# Substitutions in a minibinder against the toxin RelE

The target was the addiction module toxin RelE from Xanthomonadaceae.

Target sequence: MSATLPAFAAAEFSLGYDVDRFPARQLSMQKCHEAVARGASALGYSTRVDQDQKTLVLHVSAPRADGRSLISYCISAGDQTVFVIQAFDYSGPGNPDVDKVKQRVGAEVRKAAAAR

Starting binder sequence: SEEEEREIKELLARVFYKVYKGVKKYLSDAPPSIARKILKKTADIFLFLAKPFAKELGLDPNKFDKFADRLREIAEAYDKYNFTKEEILDRALN

A model of the two together, with the target as the first chain:
Amino acid sequence: MSATLPAFAAAEFSLGYDVDRFPARQLSMQKCHEAVARGASALGYSTRVDQDQKTLVLHVSAPRADGRSLISYCISAGDQTVFVIQAFDYSGPGNPDVDKVKQRVGAEVRKAAAAR
Amino acid sequence: SEEEEREIKELLARVFYKVYKGVKKYLSDAPPSIARKILKKTADIFLFLAKPFAKELGLDPNKFDKFADRLREIAEAYDKYNFTKEEILDRALN
């Protein structure tokens, strides 16, 4: 019995997500990638990055000591760049702190899209 | 058009495969039940992404419900079978 993991025994986790789309002229894949990296770094995440040339940039963070993690990606879809983030927290369902993660990363992406 | 529908599905299926591989590689310490839930939520997110695109393009959004179900089936089998890229793409597109 894994009594040393009682929060995990609830068989649930908190998940927040955010999605947005931008014209590629407004937010290139490189700008999206850099914005995600800035947002994740500002929150203290170390991410692993996997790229599929110009179609996908994936960021995955291992869980931090507090059980928080993220998966974020930028997708080239025609003349649009799509941003996605999943923020999750193993401490239990309904934890609003995942909203802070998605909001901070999303703010960096939207700021990059608003820049020249 | 049916071309646009297939292109959206193919793109999302390729992204799903990369997420699937990333979960196996970088979240291997997580219990399989959590990995399955993360991948099922990814399928739900992709359905959420696809429906507005479908509406903007005049596509049948019901075609994407089945697509998401197929991704959820892949996610449910996460710890029972190692799907190849070809298998994920074939299952999601057909």
């Amino acid at each position: 019995m894994s009594a040393t993991l009682p929060a995990f025994a609830a068989a649930e986790f908190s998940l927040g997500y955010d999605v947005d789309r931008f014209p590629a002229r407004q937010l290139s894949m490189q700008k999206c990638h850099e914005a995600v990296a800035r947002g994740a770094s500002a929150l203290g995440y170390s991410t692993r990055v996997d790229q599929d040339q110009k179609t996908l940039v994936l960021h995955v963070s291992a869980p931090r000591a507090d059980g928080r993690s993220l998966i974020s990606y930028c997708i080239s879809a025609g003349d649009q760049t799509v941003f996605v983030i999943q923020a999750f927290d193993y401490s239990g369902p309904g934890n609003p702190d995942v909203d802070k993660v998605k909001q901070r990363v999303g703010a960096e992406v939207r700021k990059a899209a608003a820049a020249r | 058009s049916e071309e646009e529908e297939r292109e959206i599905k193919e793109l999302l299926a390729r992204v799903f495969y990369k997420v699937y591989k990333g979960v196996k590689k970088y979240l291997s310490d997580a219990p399989p039940s959590i990995a399955r839930k993360i991948l099922k939520k990814t399928a739900d997110i992709f359905l959420f992404l696809a429906k507005p695109f479908a509406k903007e393009l005049g596509l049948d959004p019901n075609k994407f419900d089945k697509f998401a179900d197929r991704l959820r089936e892949i996610a449910e089998a996460y710890d029972k079978y190692n799907f190849t890229k070809e298998e994920i793409l074939d299952r999601a597109l057909n």

All structures and effects on binding here were computed rather than measured, so they are at best reasonable guesses.

## L11->K and F53->K

In silico, the affinity of the L11->K, F53->K variant declined relative to the starting design, which remained the parent. L11, in the binder's first helix, had rested against target A77, while F53, in the second, had grazed target R21 and Q80. The variant could not be placed reliably. Trading hydrophobic side chains for charges may have been costly at either site.

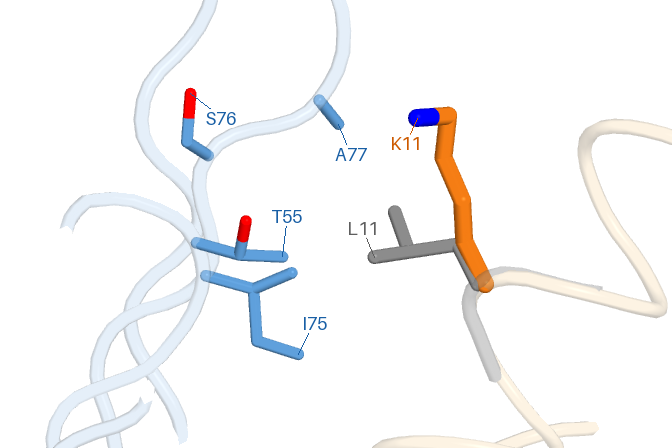
L11->K laid onto the parent's pose, with the old side chain gray, the new one orange, and target T55, I75, S76 and A77 blue. Each close-up shows one of several predicted models, with close polar atoms joined by dashes; the text counts only contacts that most of the models share.

## A30->L

A30->L was predicted to make a worse binder and was dropped. A30, in the binder's loop, had only brushed target Y90. Leucine may have been too bulky there, but its position was too uncertain to tell.

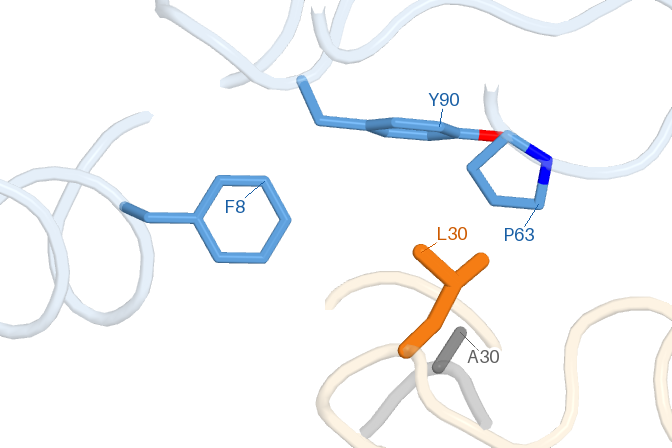
A30->L with target F8, P63 and Y90.

## K18->E and K41->M

After K18->E and K41->M, predicted affinity was about the same, and the parent stayed. Binder residue 18, in the first helix, touched target L56 with either charge. In the second helix, methionine kept lysine's contact with target L15 and added Y17 and Q86. Both substitutions may have been neutral, or their effects may have cancelled.

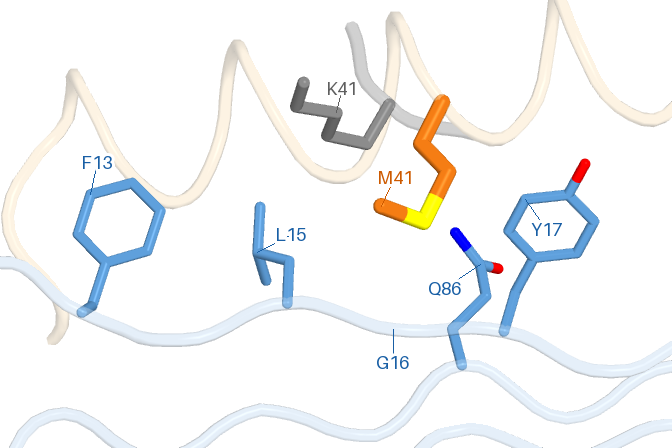
K41->M with target L15, Y17 and Q86.

## E56->D

The binder's second helix was changed by E56->D, with no net effect on modelled binding, so glutamate was retained. The shorter aspartate lost the salt bridge to target R21. New contacts, from binder P52 to target R21 and binder F53 to target A77, may have compensated.

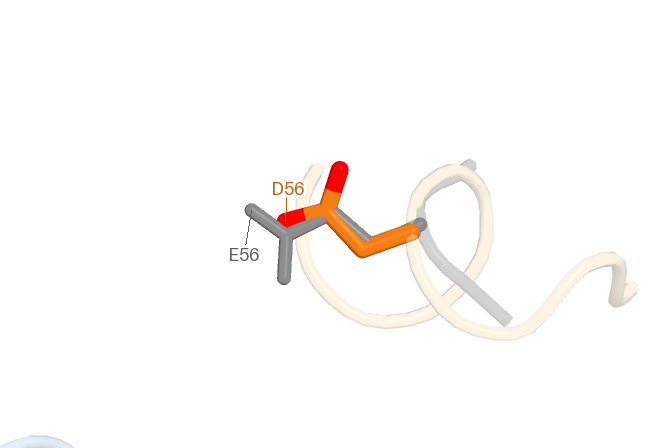
E56->D with the parent laid onto the variant's pose and no target residue near enough to draw.

## F46->L

The F46->L variant's computed affinity improved, and it became the parent. F46, in the second helix, had leaned on target Y73. Leucine made no lasting target contact, but binder L27 now reached target I71. The smaller side chain perhaps let the binder settle differently against the target's strands.

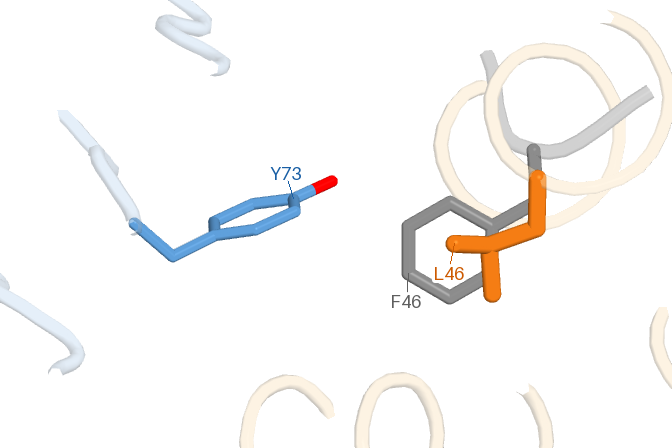
F46->L with target Y73.

## L11->F and Y26->F

L11->F with Y26->F, both in the first helix, gave a weaker predicted binder and was set aside. F11 kept leucine's contacts with target I75 and A77 and added T55, while F26 met target R48 and V60 as tyrosine had. Other contacts formed, but binder V15 lost target Y73 and binder L27 lost target I71. Neither substitution could be singled out.

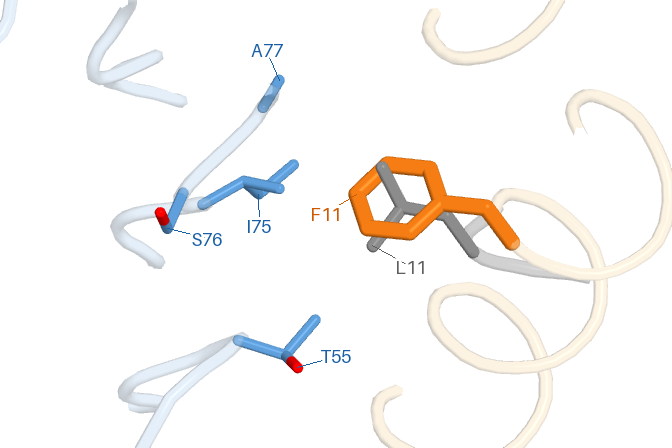
L11->F with target T55, I75, S76 and A77.

## E56->R

After E56->R, predicted affinity was far lower, and the parent stood. Glutamate had paired with target R21, whereas the variant had no dependable placement. A large, positive guanidinium group near R21 may have been hard to accommodate in this parent.

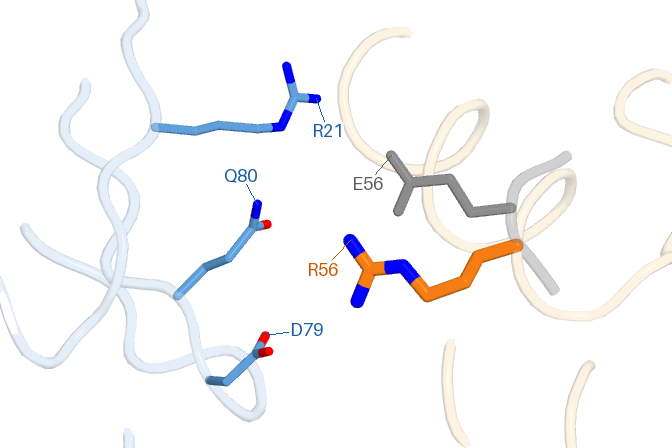
E56->R with target R21, D79 and Q80.

## E56->D in the L46 background

E56->D was applied again, now alongside L46. It impaired modelled binding and was not kept. The salt bridge to target R21 vanished as before, but no contacts formed elsewhere, which may explain why the same substitution fared differently in this parent.

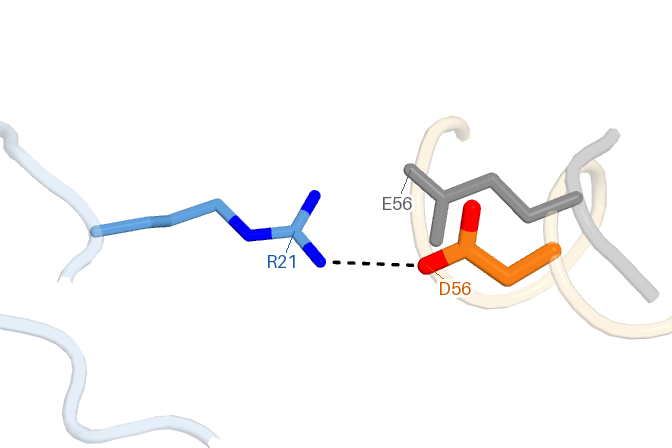
E56->D with target R21.

## I38->R

In silico, the I38->R variant's affinity fell far below the parent's, so isoleucine stayed. I38, in the second helix, had sat against the ring of target F88. No clear binding arrangement emerged with arginine, whose length and charge plausibly suited that hydrophobic spot poorly.

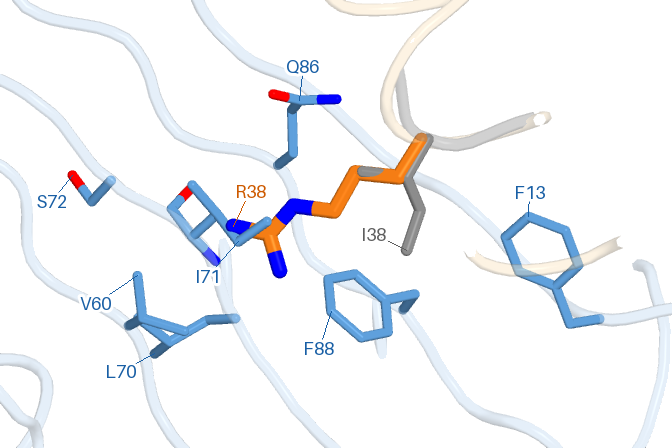
I38->R laid onto the parent's pose, with target F13, I71, Q86 and F88.

## A30->D and T42->S

A30->D with T42->S was predicted to make a much worse binder and was discarded. A30 had skimmed target Y90, and T42, in the second helix, had hydrogen-bonded to target Q86. Serine kept the hydroxyl but lacked threonine's methyl group, while aspartate added charge to the loop. With the complex poorly defined, either could have been responsible.

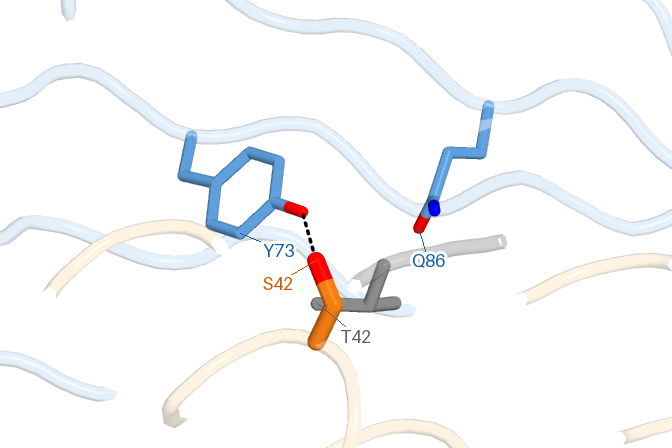
T42->S with target Y73 and Q86.

## P52->K

After P52->K, predicted affinity was far higher, and this variant became the parent. Both residues only grazed target R21, so contacts did not explain the gain. Proline lacks the backbone NH needed for helical hydrogen bonding, and replacing it may have steadied the binder's second helix.

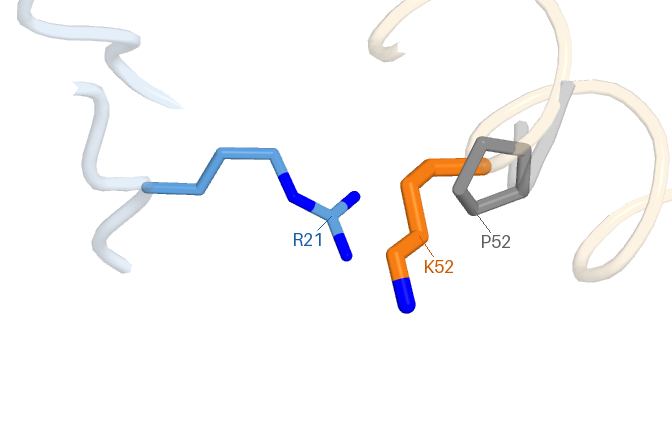
P52->K with target R21.

## R14->T and I38->M

The binder was changed by R14->T and I38->M. A large impairment of computed binding followed, and neither was kept. In the first helix, T14 lost arginine's faint contact with target T55. M38 still met target F88, adding contact with I71 and a backbone hydrogen bond to Q86. Binder K18 switched its salt bridge from target D50 to D52. These shifts offered no clear explanation.

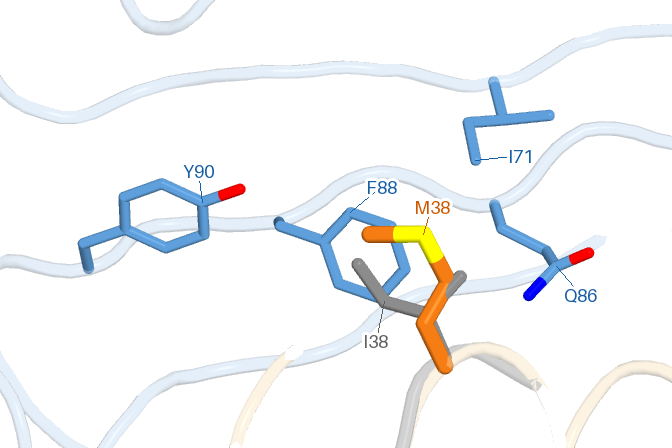
I38->M with target I71, Q86, F88 and Y90.

## T42->H

The T42->H variant's modelled affinity dropped steeply, leaving the parent in place. Threonine had hydrogen-bonded to target Q86, but with histidine the binder's position was unresolved. The ring was perhaps too large for the site.

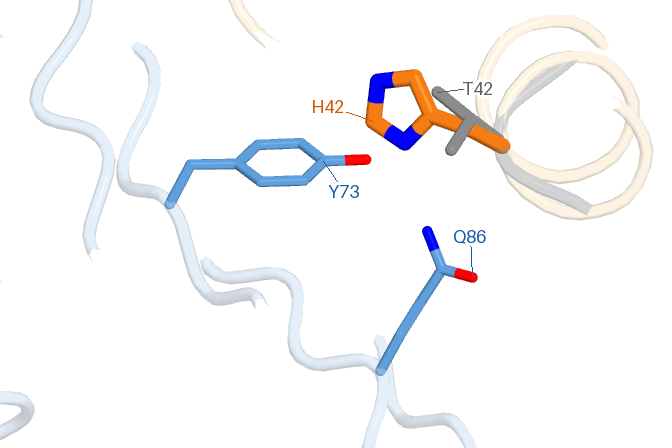
T42->H laid onto the parent's pose, with target Y73 and Q86.

## T42->N

T42->N gave a far weaker predicted binder and was rejected. Asparagine preserved a hydrogen bond to target Q86 and added one to Y73, so lost bonding was not the explanation. Threonine's compact, branched shape may have mattered more.

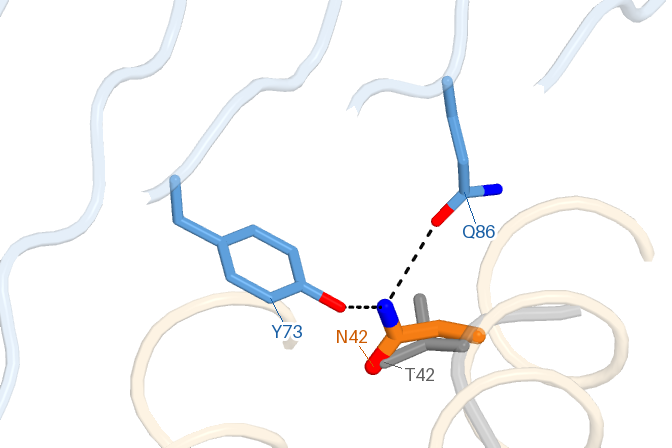
T42->N with target Y73 and Q86.

## V23->I and I34->L

After V23->I and I34->L, computed affinity was higher, and both entered the parent. In the first helix, I23 pressed against target I71, which valine had scarcely reached. In the second, L34 kept target F13 and Y90 and added F88. Contacts also shifted around binder L11, V15 and K18. Fuller hydrophobic packing probably helped, though neither substitution was tested alone.

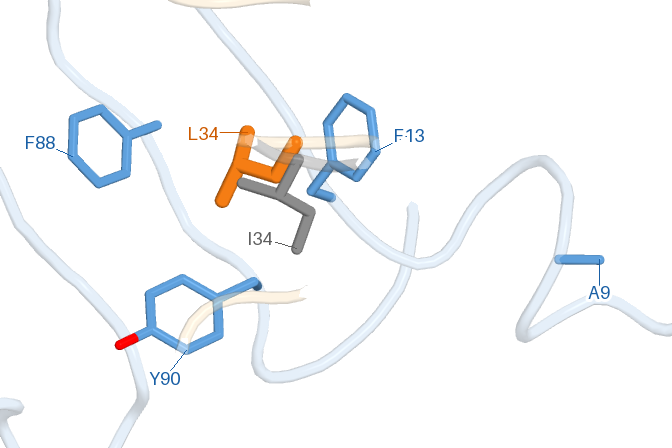
I34->L with target A9, F13, F88 and Y90.

## K18->E

The binder was changed by K18->E alone, which severely impaired predicted binding, so lysine stayed. In this parent, K18 had a salt bridge to target D52, a hydrogen bond to T55 and a backbone hydrogen bond with H59. Glutamate lost these and put a negative charge beside D52. The starting design had lacked this network, which may be why the substitution was tolerated there, although K41->M had accompanied it.

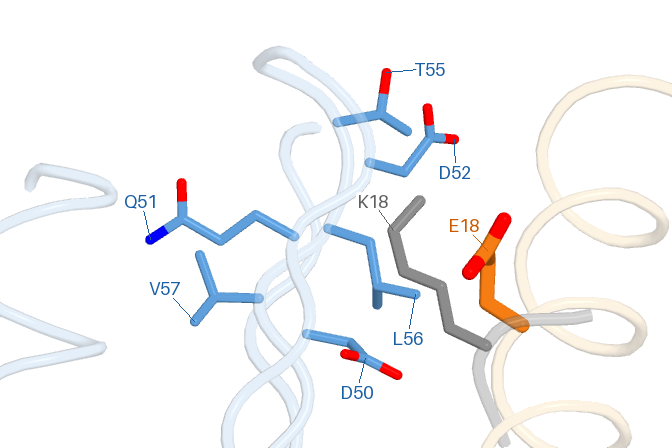
K18->E with target D50, Q51, D52, T55, L56 and V57.

## T42->F and F53->I

In silico, the T42->F, F53->I variant's affinity declined sharply, and the parent was retained. T42 had bonded to target Q86, and F53 had lain against target A77 and V82. The new contacts could not be established. Phenylalanine's bulk and missing hydroxyl were plausible causes, but F53->I may have contributed.

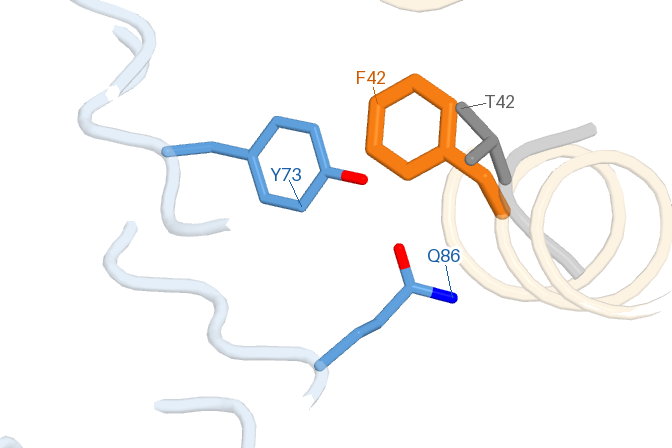
T42->F with target Y73 and Q86.

## E56->K

E56->K was predicted to be roughly neutral and was not adopted. Glutamate's salt bridge to target R21 and hydrogen bond to Q80 gave way to a salt bridge with target D79, and binder I38 gained a backbone hydrogen bond to target Q86. These may have offset the loss. Positive charge alone therefore seemed insufficient to explain arginine's result in an earlier parent.

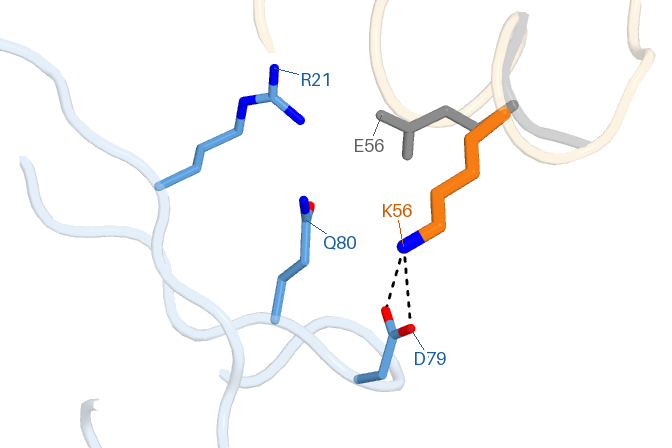
E56->K with target R21, D79 and Q80.

## The final design and what the predictions favored

The best design carried V23->I, I34->L, F46->L and P52->K. It was predicted to bind far better than the start, with a confidently modelled interface.

Final sequence: SEEEEREIKELLARVFYKVYKGIKKYLSDAPPSLARKILKKTADILLFLAKKFAKELGLDPNKFDKFADRLREIAEAYDKYNFTKEEILDRALN

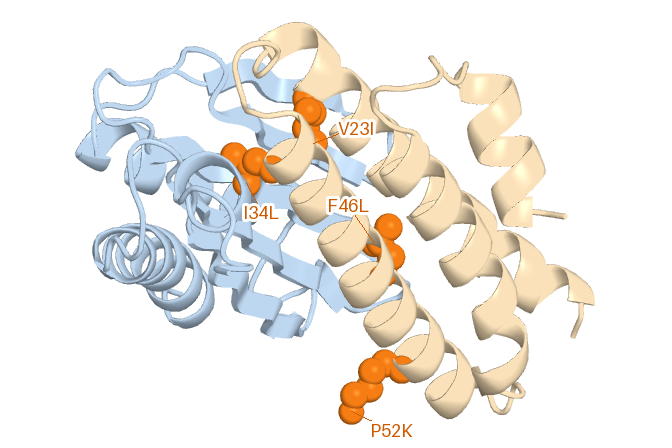
The final complex, with the target pale blue, the binder pale orange and the substituted side chains as orange spheres.

The predictions favored hydrophobic side chains spread across the target's strands. Binder L11, V15, V19 and I23 together covered target I71, Y73 and I75. Binder L27, L34 and I38 gathered around target F88, while binder I45, L49 and F53 covered target Y17, A77, V82 and V84. Isoleucine at 23 and leucine at 34 were favored as a pair, and leucine was preferred to phenylalanine at 46. The largest predicted gain came from replacing helical proline 52 with lysine, even though it ended up near the like charge of target R21.

Among polar binder positions, the predictions favored threonine at 42, facing target Q86, and lysine at 18, near target D52. Position 56 did best with a side chain that reached an opposite charge: glutamate to target R21 or, in the final background, lysine to target D79.

They argued against every tested replacement of binder T42 or I38 (some tried only in pairs), leucine at 30, arginine at 56 and, in later parents, aspartate at 56 or glutamate at 18. Extra contacts alone were no guarantee of better predicted binding.